# Changing an antibody Fv against a putative Se/S carrier protein

The target is a putative Se/S carrier protein-like domain-containing protein from the Terrabacteria group.

Target sequence: MDCYLLFSSNNDAMELFGEARAAGLPARVSPTPRQARACCGVALLVGSDDAAAVELLARERGIPLEGVAALPRQIDPYRDRYC

Starting Fv, numbered sequentially along each chain: VH: EVQLVESGGGLVQPGGSLRLSCAASGFTINGFYINWVRQAPGKGLEWVGEIVKVKYIQTTHYAESVKGRFTISRDDSKNSLYLQMNSLKTEDTAVYYCARLMHLRSLAEDEKYRESPWGQGTTVTVSS VL: DIVMTQTPLSLSVTPGQPASISCKSSQSLRGSDGSSYLNWVLQKPGQSPQRLIYEGSNRDSGVPDRFSGSGSGTDFTLKISRVEAEDVGVYYCMQDLRRVTFGQGTKLEIK

Structure prediction before any mutation:
């Protein structure tokens, strides 16, 4: 399972991506999956074992998260909605 | 059952030091915010500080009134936290509680992991 | 720091009558996830604090349904529909959005 960190702003996602890299935490920039129901734009894809550490980093840096979603690895995101 | 138990309170002179302990049982402290909160005699609750650790990321924060004098630390092998209090002042006289306050969303997916235990408190008296 | 202001600071109530406590925060307690980061905590005489309400309106397990929380943003209310003798103590609002802070407390007594 992959965890998606969700944002209401692409700037917030890119800021946290930079902070995660600086902290040595693996994270990847990903299109927001439709199942995640975020506003739009960019999400961070992290392994389930790293998601809480990246969330803690976001809180410490004042980077707001819209949500966290655990989803199967997305190959070709479909427009279906889950919730 | 989820519990926190404080110990180490006592009488100490101004300028002295004291170390409080907070032992957790029924859960592992990793991933949770654990807070120290104090209550001076006849007064309300005052937040003292917090600690959280996930993987190798550990953070602490302190109230301005104790910053530079108090240090929160943890020993994961004992599932315990400590509050080292230095340069104590008479206004530090209080009952000190540890409490599980706040949570990370990515760790607490089940609503029952939102439990918010408080310890029974340990009394610190700073007096000549 | 987010300042929490409670009114009244003291409340004396005849058993069976309602009680209401107001809490105002210096900034919105609505997090980026849409939740209200406001809790109500009761400290009964001689006891440790215990949480009654989380996220503005959710009762913790074992809390009687005569307790209800409401409000959003910066304005929150705790209501007790019928006060009982076991309800005496000091009630605190507490924000956990950032760097936990407490209101001054409201002492509830039986008249």
């Amino acid at each position: 399972m992959d965890c998606y960190l969700l944002f209401s702003s692409n700037n917030d996602a890119m800021e946290l991506f930079g902070e995660a890299r600086a902290a040595g935490l693996p994270a990847r920039v990903s299109p927001t999956p439709r199942q995640a129901r975020a506003c739009c734009g960019v999400a961070l894809l992290v392994g389930s074992d790293d998601a809480a550490a990246v969330e803690l980093l976001a809180r410490e840096r004042g980077i707001p998260l819209e949500g966290v979603a655990a989803l199967p690895r997305q190959i070709d995101p479909y427009r279906d909605r889950y919730c | 059952e989820v519990q926190l138990v404080e110990s180490g309170g006592g009488l100490v002179q101004p300028g002295g030091s004291l170390r409080l302990s907070c032992a957790a049982s029924g859960f592992t402290i990793n991933g949770f915010y654990i807070n120290w909160v104090r209550q001076a005699p006849g007064k309300g609750l005052e937040w003292v500080g917090e600690i959280v650790k996930v993987k190798y990321i550990q953070t602490t924060h302190y109230a301005e009134s104790v910053k530079g004098r108090f240090t929160i630390s943890r020993d994961d092998s004992k599932n315990s936290l400590y509050l080292q209090m230095n340069s104590l002042k008479t206004e530090d006289t209080a009952v000190y509680y540890c409490a599980r306050l706040m949570h990370l969303r990515s760790l607490a997916e089940d609503e029952k992991y939102r439990e918010s235990p408080w310890g029974q408190g340990t009394t610190v008296t700073v007096s000549s | 720091d987010i300042v929490m202001t409670q009114t009244p600071l003291s409340l004396s109530v005849t058993p069976g009558q309602p009680a209401s406590i107001s809490c105002k925060s210096s900034q919105s307690l609505r997090g980026s996830d849409g939740s209200s980061y406001l809790n109500w905590v009761l400290q009964k005489p001689g006891q440790s604090p215990q949480r009654l309400i989380y996220e503005g309106s959710n009762r913790d397990s074992g809390v009687p349904d005569r307790f209800s929380g409401s409000g959003s943003g910066t304005d929150f209310t705790l209501k007790i529909s019928r006060v009982e003798a076991e309800d005496v103590g000091v009630y605190y609002c507490m924000q956990d959005l950032r760097r936990v802070t407490f209101g001054q407390g409201t002492k509830l007594e039986i008249k």

Every structure and effect on binding below is a computed prediction, not a measurement.

1. Do heavy G31F, V54P and Y113G give stronger binding than the starting parent sequence? Result: No, predicted binding is far weaker. Heavy Val54 in CDR-H2 originally rests against target Ala52, Ala53 and Leu56, while the other two positions make no stable contact. The design cannot be placed reliably on the target. Proline may distort the loop, but any of the changes could be responsible.

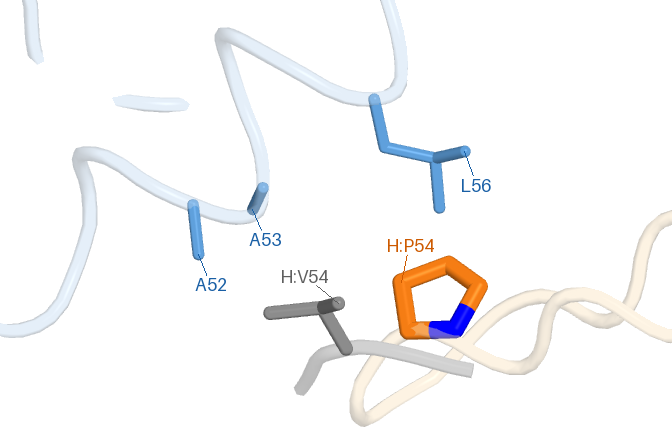
Heavy V54P on the parent pose, with the old side chain gray, the new one orange, and target Ala52, Ala53 and Leu56 blue. Throughout, dashed lines are the polar contacts of just the one model drawn; the description keeps to bonds found in a majority of the models.

2. Should I prioritize heavy Y33T and L104R with light D33E? Result: No, expected binding falls sharply. In the parent sequence, heavy Leu104 in CDR-H3 lies against target Glu55, Leu56 and Arg59, and the other two residues only graze the target. No dependable pose emerges, so repulsion between the new arginine and target Arg59 is only a guess.

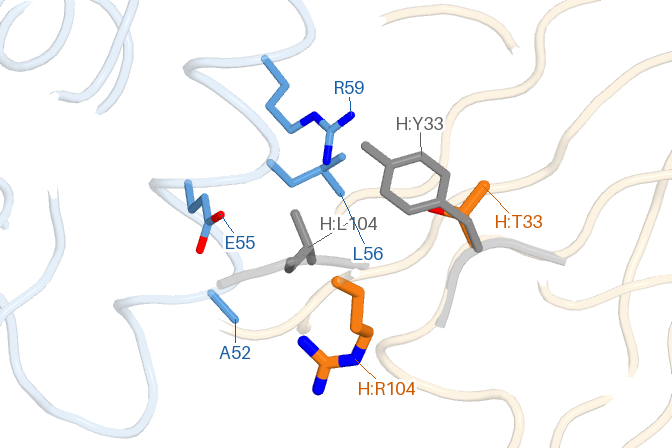
Heavy L104R and Y33T on the parent pose, beside target Glu55, Leu56 and Arg59.

3. How is binding affected by heavy E109Y? Result: Hardly at all in the prediction, so the change is not kept. Neither side chain at this CDR-H3 position holds on to the target. Elsewhere, target Arg59 trades a hydrogen bond with the heavy His103 backbone for one with heavy Tyr33.

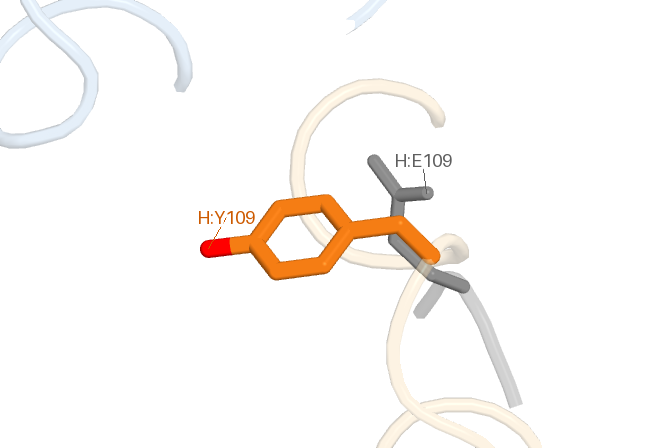
Heavy E109Y, with no target residue near enough to draw.

4. Does heavy K55Y with light S32M and D96S strengthen binding? Result: No, modelled binding weakens greatly. Tyrosine cannot keep the salt bridge from heavy Lys55 to target Asp50, and methionine lacks the hydroxyl of light Ser32, which hydrogen-bonds to the target Leu65 backbone. Light Asp96 has no stable contact to lose. Without a reliable new pose, the cause stays open.

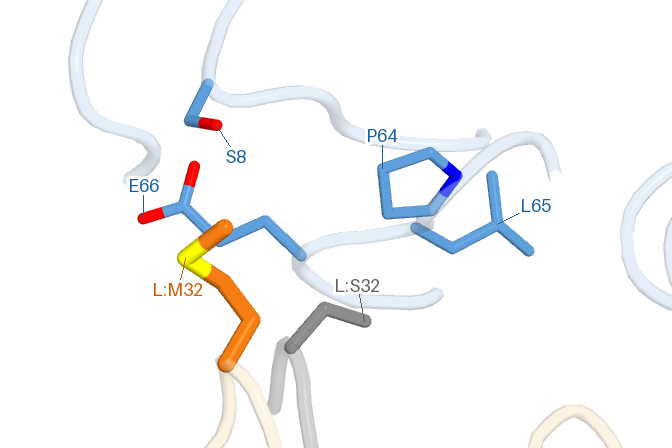
Light S32M on the parent pose, near target Pro64, Leu65 and Glu66.

5. Should I prioritize heavy L104F and A108V with light S36R? Result: Yes, predicted binding rises, and this becomes the parent sequence. Heavy Phe104 keeps leucine's contacts with target Glu55 and Leu56 but exchanges Arg59 for Ala52. Heavy Val108, unlike alanine, reaches target Arg81 and Tyr82 and pairs backbones with Arg81. Light position 36 stays out of contact. Added nonpolar packing may help, though no change is isolated.

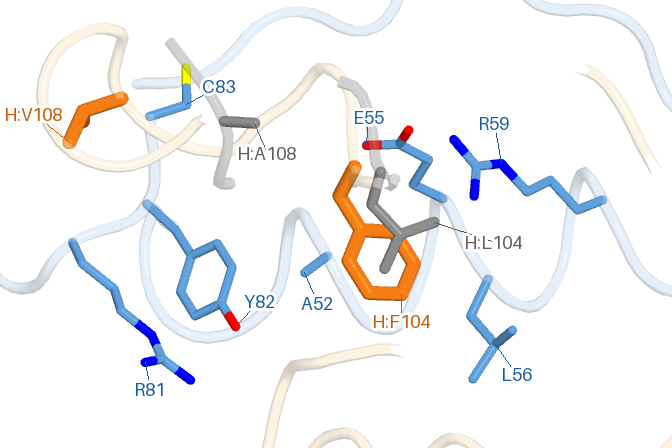
Heavy L104F and A108V with target Ala52, Glu55, Leu56, Arg81 and Tyr82.

6. How is binding affected by heavy V52S, L107Y and V108W? Result: Very negatively, as modelled. Heavy position 52 still meets target Leu56, but the antibody shifts. Heavy positions 107 and 108 both leave target Arg81 and Tyr82, with the tyrosine moving to target Ala52. The large rings may not fit the earlier arrangement.

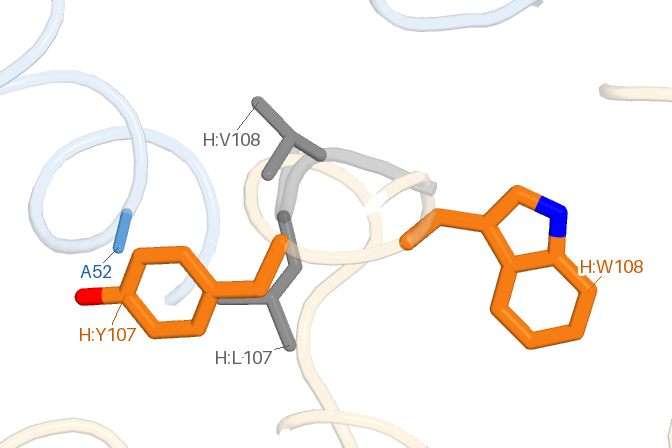
Heavy V108W and L107Y near target Ala52, with the parent laid onto the new pose.

7. Does heavy V52I bring stronger binding? Result: No, predicted binding weakens. Both side chains touch target Leu56. Heavy Arg105 gains a salt bridge to target Glu55, while heavy His103 loses its backbone hydrogen bond to target Arg59. The extra carbon may crowd a snug site, although the contacts do not establish that.

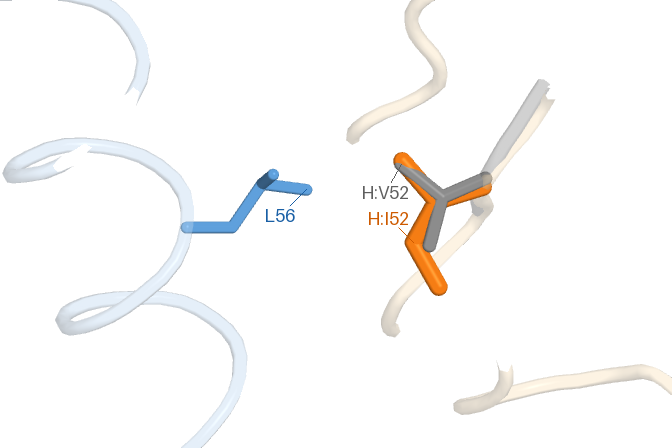
Heavy V52I beside target Leu56.

8. Should I prioritize heavy F104L, R105L and E111K? Result: There is no particular reason to, as expected binding is about level, and the parent sequence stays. Heavy Leu104 gives up target Ala52 and Leu56 for Arg59, and heavy position 111 leaves target Arg81. Heavy Leu105 loses arginine's hydrogen bonds to the target Leu65 and Glu66 backbone, but keeps its own backbone bond to target Glu55 and packs there, perhaps compensating.

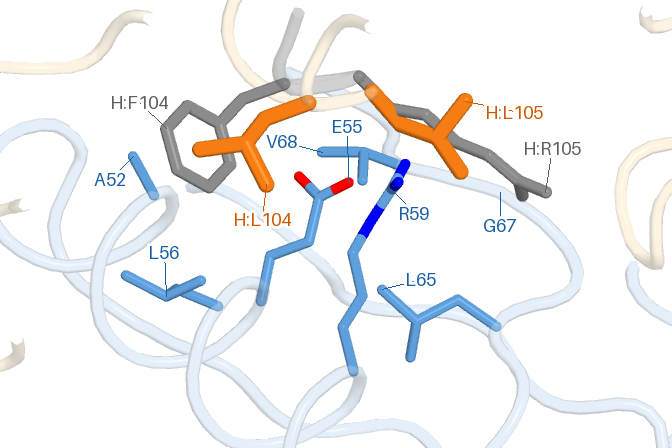
Heavy R105L and F104L with target Glu55, Leu56, Arg59 and Leu65.

9. How is binding affected by heavy S106T and E109Y with light L29R? Result: Positively in the prediction, and all three carry forward. Heavy Thr106 keeps serine's hydrogen bonds to target Glu55 and adds packing there, plausibly through its extra methyl. Heavy Tyr109 and light Arg29 now brush target Tyr82 and Pro64, respectively. The pose also moves, giving heavy Arg105 and light Arg36 salt bridges to target Asp80, so credit is hard to assign.

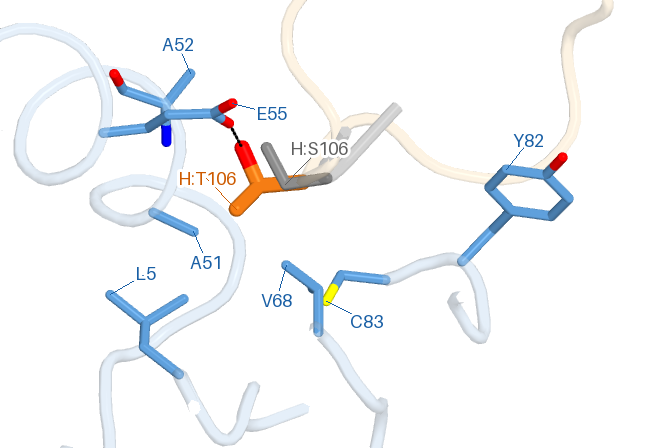
Heavy S106T among target Ala51, Ala52, Glu55 and Val68.

10. Do heavy Y33W and L107W with light S32W strengthen binding? Result: No, computed binding is much weaker. Light Trp32 in CDR-L1 leaves target Pro64 and spreads along Leu65 to Val68. Heavy Trp33 stays on target Arg59, while heavy Trp107 loosens from target Ala52. The combined bulk may be what displaces the antibody, which loses the hydrogen bond from heavy Thr59 to target Glu60.

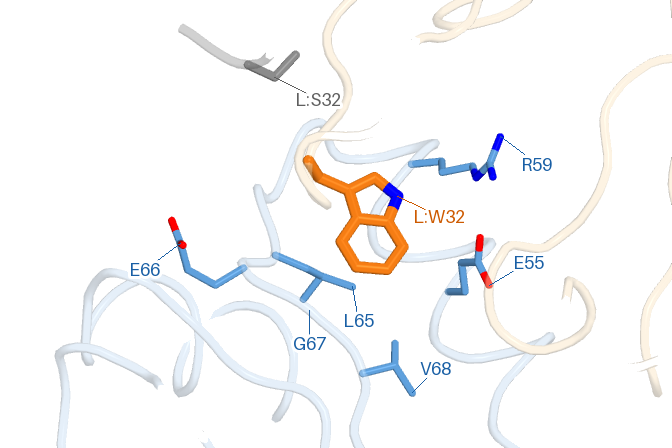
Light S32W near target Leu65 to Val68, with the parent laid onto the new pose.

11. Should I prioritize heavy M102Q? Result: Yes, predicted binding rises, making this the parent sequence. Like methionine, glutamine at this CDR-H3 position lies against target Arg59. That arginine gains packing from light Tyr37 and a salt bridge from light Asp96, while the bridges to target Asp80 disappear. A polar neighbour may help target Arg59 settle between the chains.

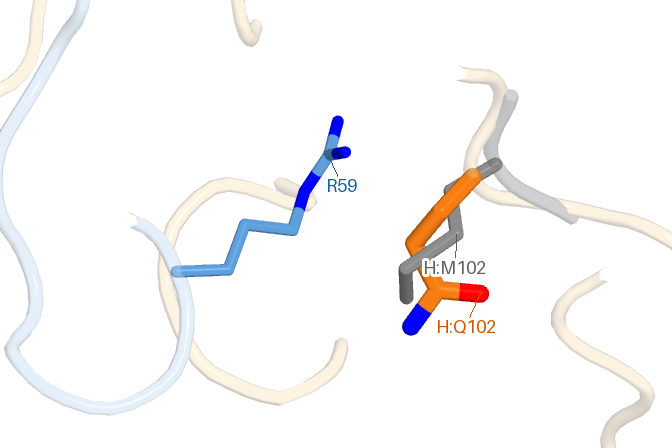
Heavy M102Q beside target Arg59.

12. How is binding affected by heavy K55T? Result: Very negatively, by prediction. Lysine forms a salt bridge with target Asp50, whereas the short, neutral threonine only skims target Leu25, Asp49 and Ala53. Light Arg30 also loses its bridge to target Asp12. This lone change suggests that lysine's charge and reach matter.

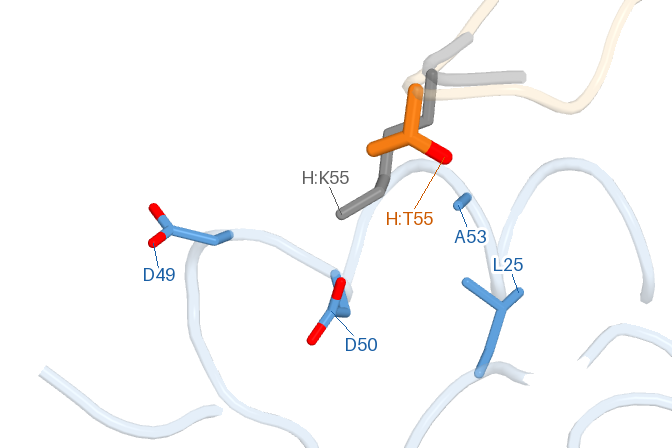
Heavy K55T with target Leu25, Asp49, Asp50 and Ala53.

13. Do heavy Y33R, R105K and Y109N bring stronger binding? Result: No, expected binding drops steeply, and no trustworthy pose remains. Heavy Tyr33 in CDR-H1 leans on target Arg59, which could repel an arginine. Lysine may poorly copy the bonds from heavy Arg105 to the target Leu65 and Glu66 backbone, although design 8 tolerates their loss. Heavy Tyr109 has no stable contact beforehand.

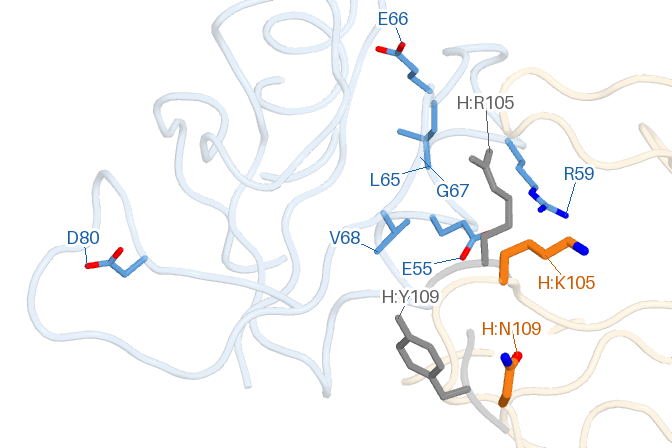
Heavy R105K and Y109N with target Glu55, Leu65, Glu66 and Asp80.

14. Should I prioritize heavy Y109E? Result: No, modelled binding falls. Neither residue holds the target, so direct contacts do not explain it. Elsewhere, heavy Tyr33 and Ile57 lose packing on target Arg59 and Leu57, respectively. The opposite change is neutral in design 3, suggesting an indirect effect that depends on the surrounding sequence.

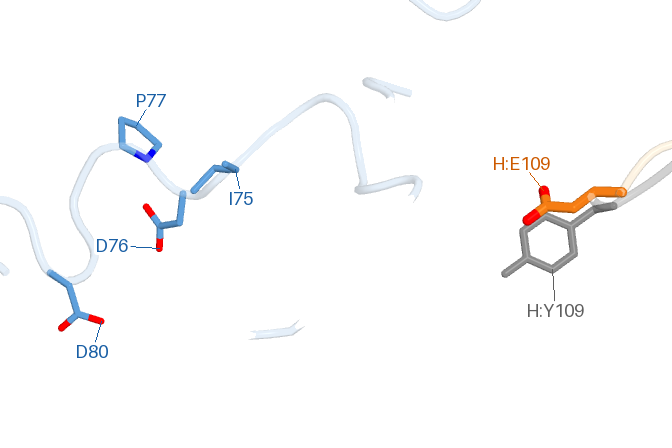
Heavy Y109E with target Ile75, Asp76, Pro77 and Asp80.

15. How is binding affected by heavy I57T, L107P and Y109N? Result: The predicted effect is strongly negative. Heavy Thr57 loses isoleucine's hold on target Leu56 and Leu57, and as the pose moves, heavy Tyr56 releases target Ala23 to Leu25. Heavy Pro107 meets target Ala70, while heavy position 109 remains unengaged. Lost hydrophobic packing in CDR-H2 is one plausible cause.

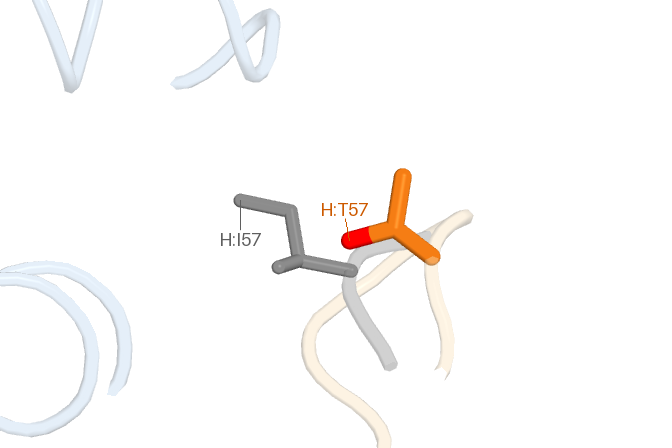
Heavy I57T, with the parent laid onto the new pose and no target residue near enough to draw.

16. Do heavy R105P, Y109G and D110Y strengthen binding? Result: No, computed binding is far weaker. Heavy position 105 loses its bonds to target Glu55, Leu65 and Glu66, and the antibody shifts. The other two positions make no stable contact before or after. Unlike the leucine of design 8, proline has no backbone NH to offer target Glu55, which may explain the difference.

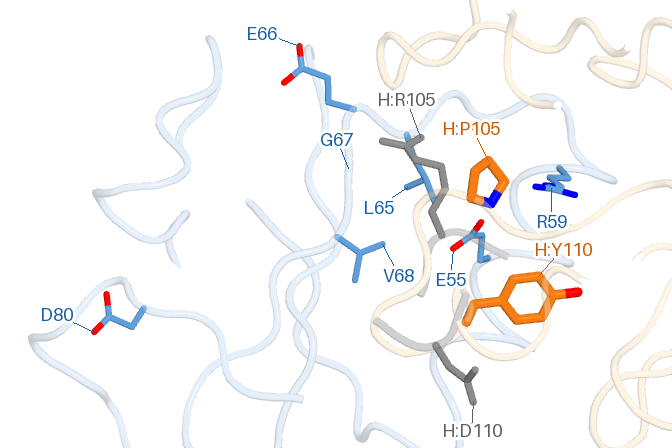
Heavy R105P and D110Y with target Glu55, Leu65, Glu66 and Asp80.

17. Should I prioritize heavy Y33H and F104Y with light D96T? Result: No, predicted binding falls. Heavy Tyr104 retains phenylalanine's contacts and adds target Arg59. However, heavy His33 only grazes that arginine, and light Thr96 in CDR-L3 keeps the backbone bond to it but loses the salt bridge. A looser hold on target Arg59 is a reasonable explanation.

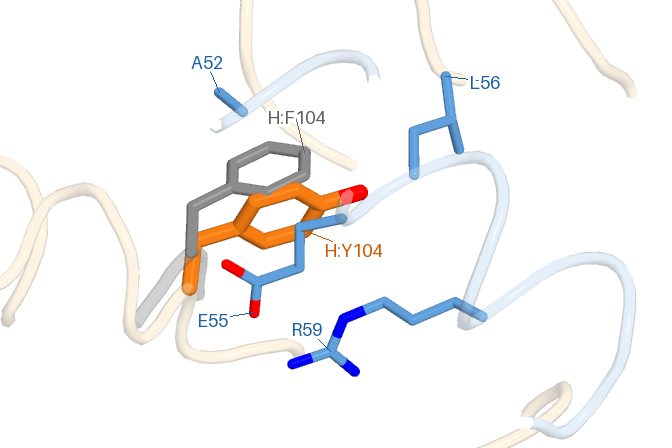
Heavy F104Y with target Ala52, Glu55, Leu56 and Arg59.

The best overall is design 11, carrying heavy M102Q, L104F, S106T, A108V and E109Y with light L29R and S36R. It has a confidently modelled interface and is predicted to bind far better than the start.

Final sequence: VH: EVQLVESGGGLVQPGGSLRLSCAASGFTINGFYINWVRQAPGKGLEWVGEIVKVKYIQTTHYAESVKGRFTISRDDSKNSLYLQMNSLKTEDTAVYYCARLQHFRTLVYDEKYRESPWGQGTTVTVSS VL: DIVMTQTPLSLSVTPGQPASISCKSSQSRRGSDGSRYLNWVLQKPGQSPQRLIYEGSNRDSGVPDRFSGSGSGTDFTLKISRVEAEDVGVYYCMQDLRRVTFGQGTKLEIK

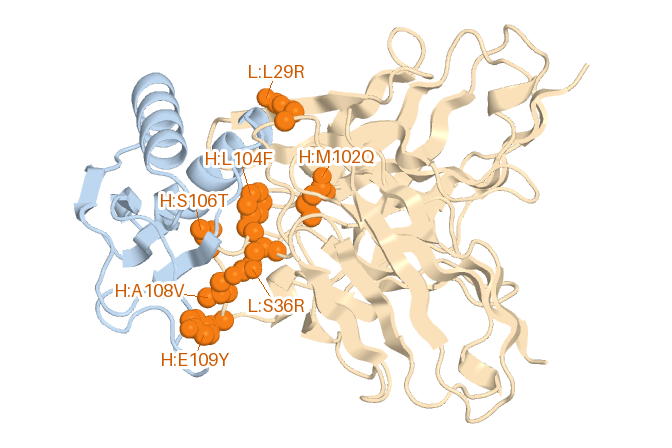
The final complex, with the target pale blue, the binder pale orange and the changed side chains as orange spheres.

The predictions favor a binder that grips the target helix from Asp50 to Glu60. Its nonpolar patch, Ala52, Ala53, Leu56 and Leu57, suits heavy Val52, Val54, Ile57 and Phe104, though leucine can also serve at heavy 104. Its charged residues favor polar partners: heavy Lys55 for target Asp50, the heavy 105 backbone and a small hydroxyl side chain at heavy 106 for target Glu55, and heavy Thr59 and His61 with light Arg99 for target Glu60. Target Arg59 is best surrounded by heavy Tyr33 and Gln102 and light Tyr37 and Asp96. Heavy Tyr56 and light Arg30 extend the interface onto neighbouring loops.

Single changes argue against threonine at heavy 55, isoleucine at heavy 52 and, in the final sequence, glutamate at heavy 109. With less certainty, since the changes come in groups, the predictions also disfavor proline in the contacting loops, several added bulky rings at once, and positive charge beside target Arg59.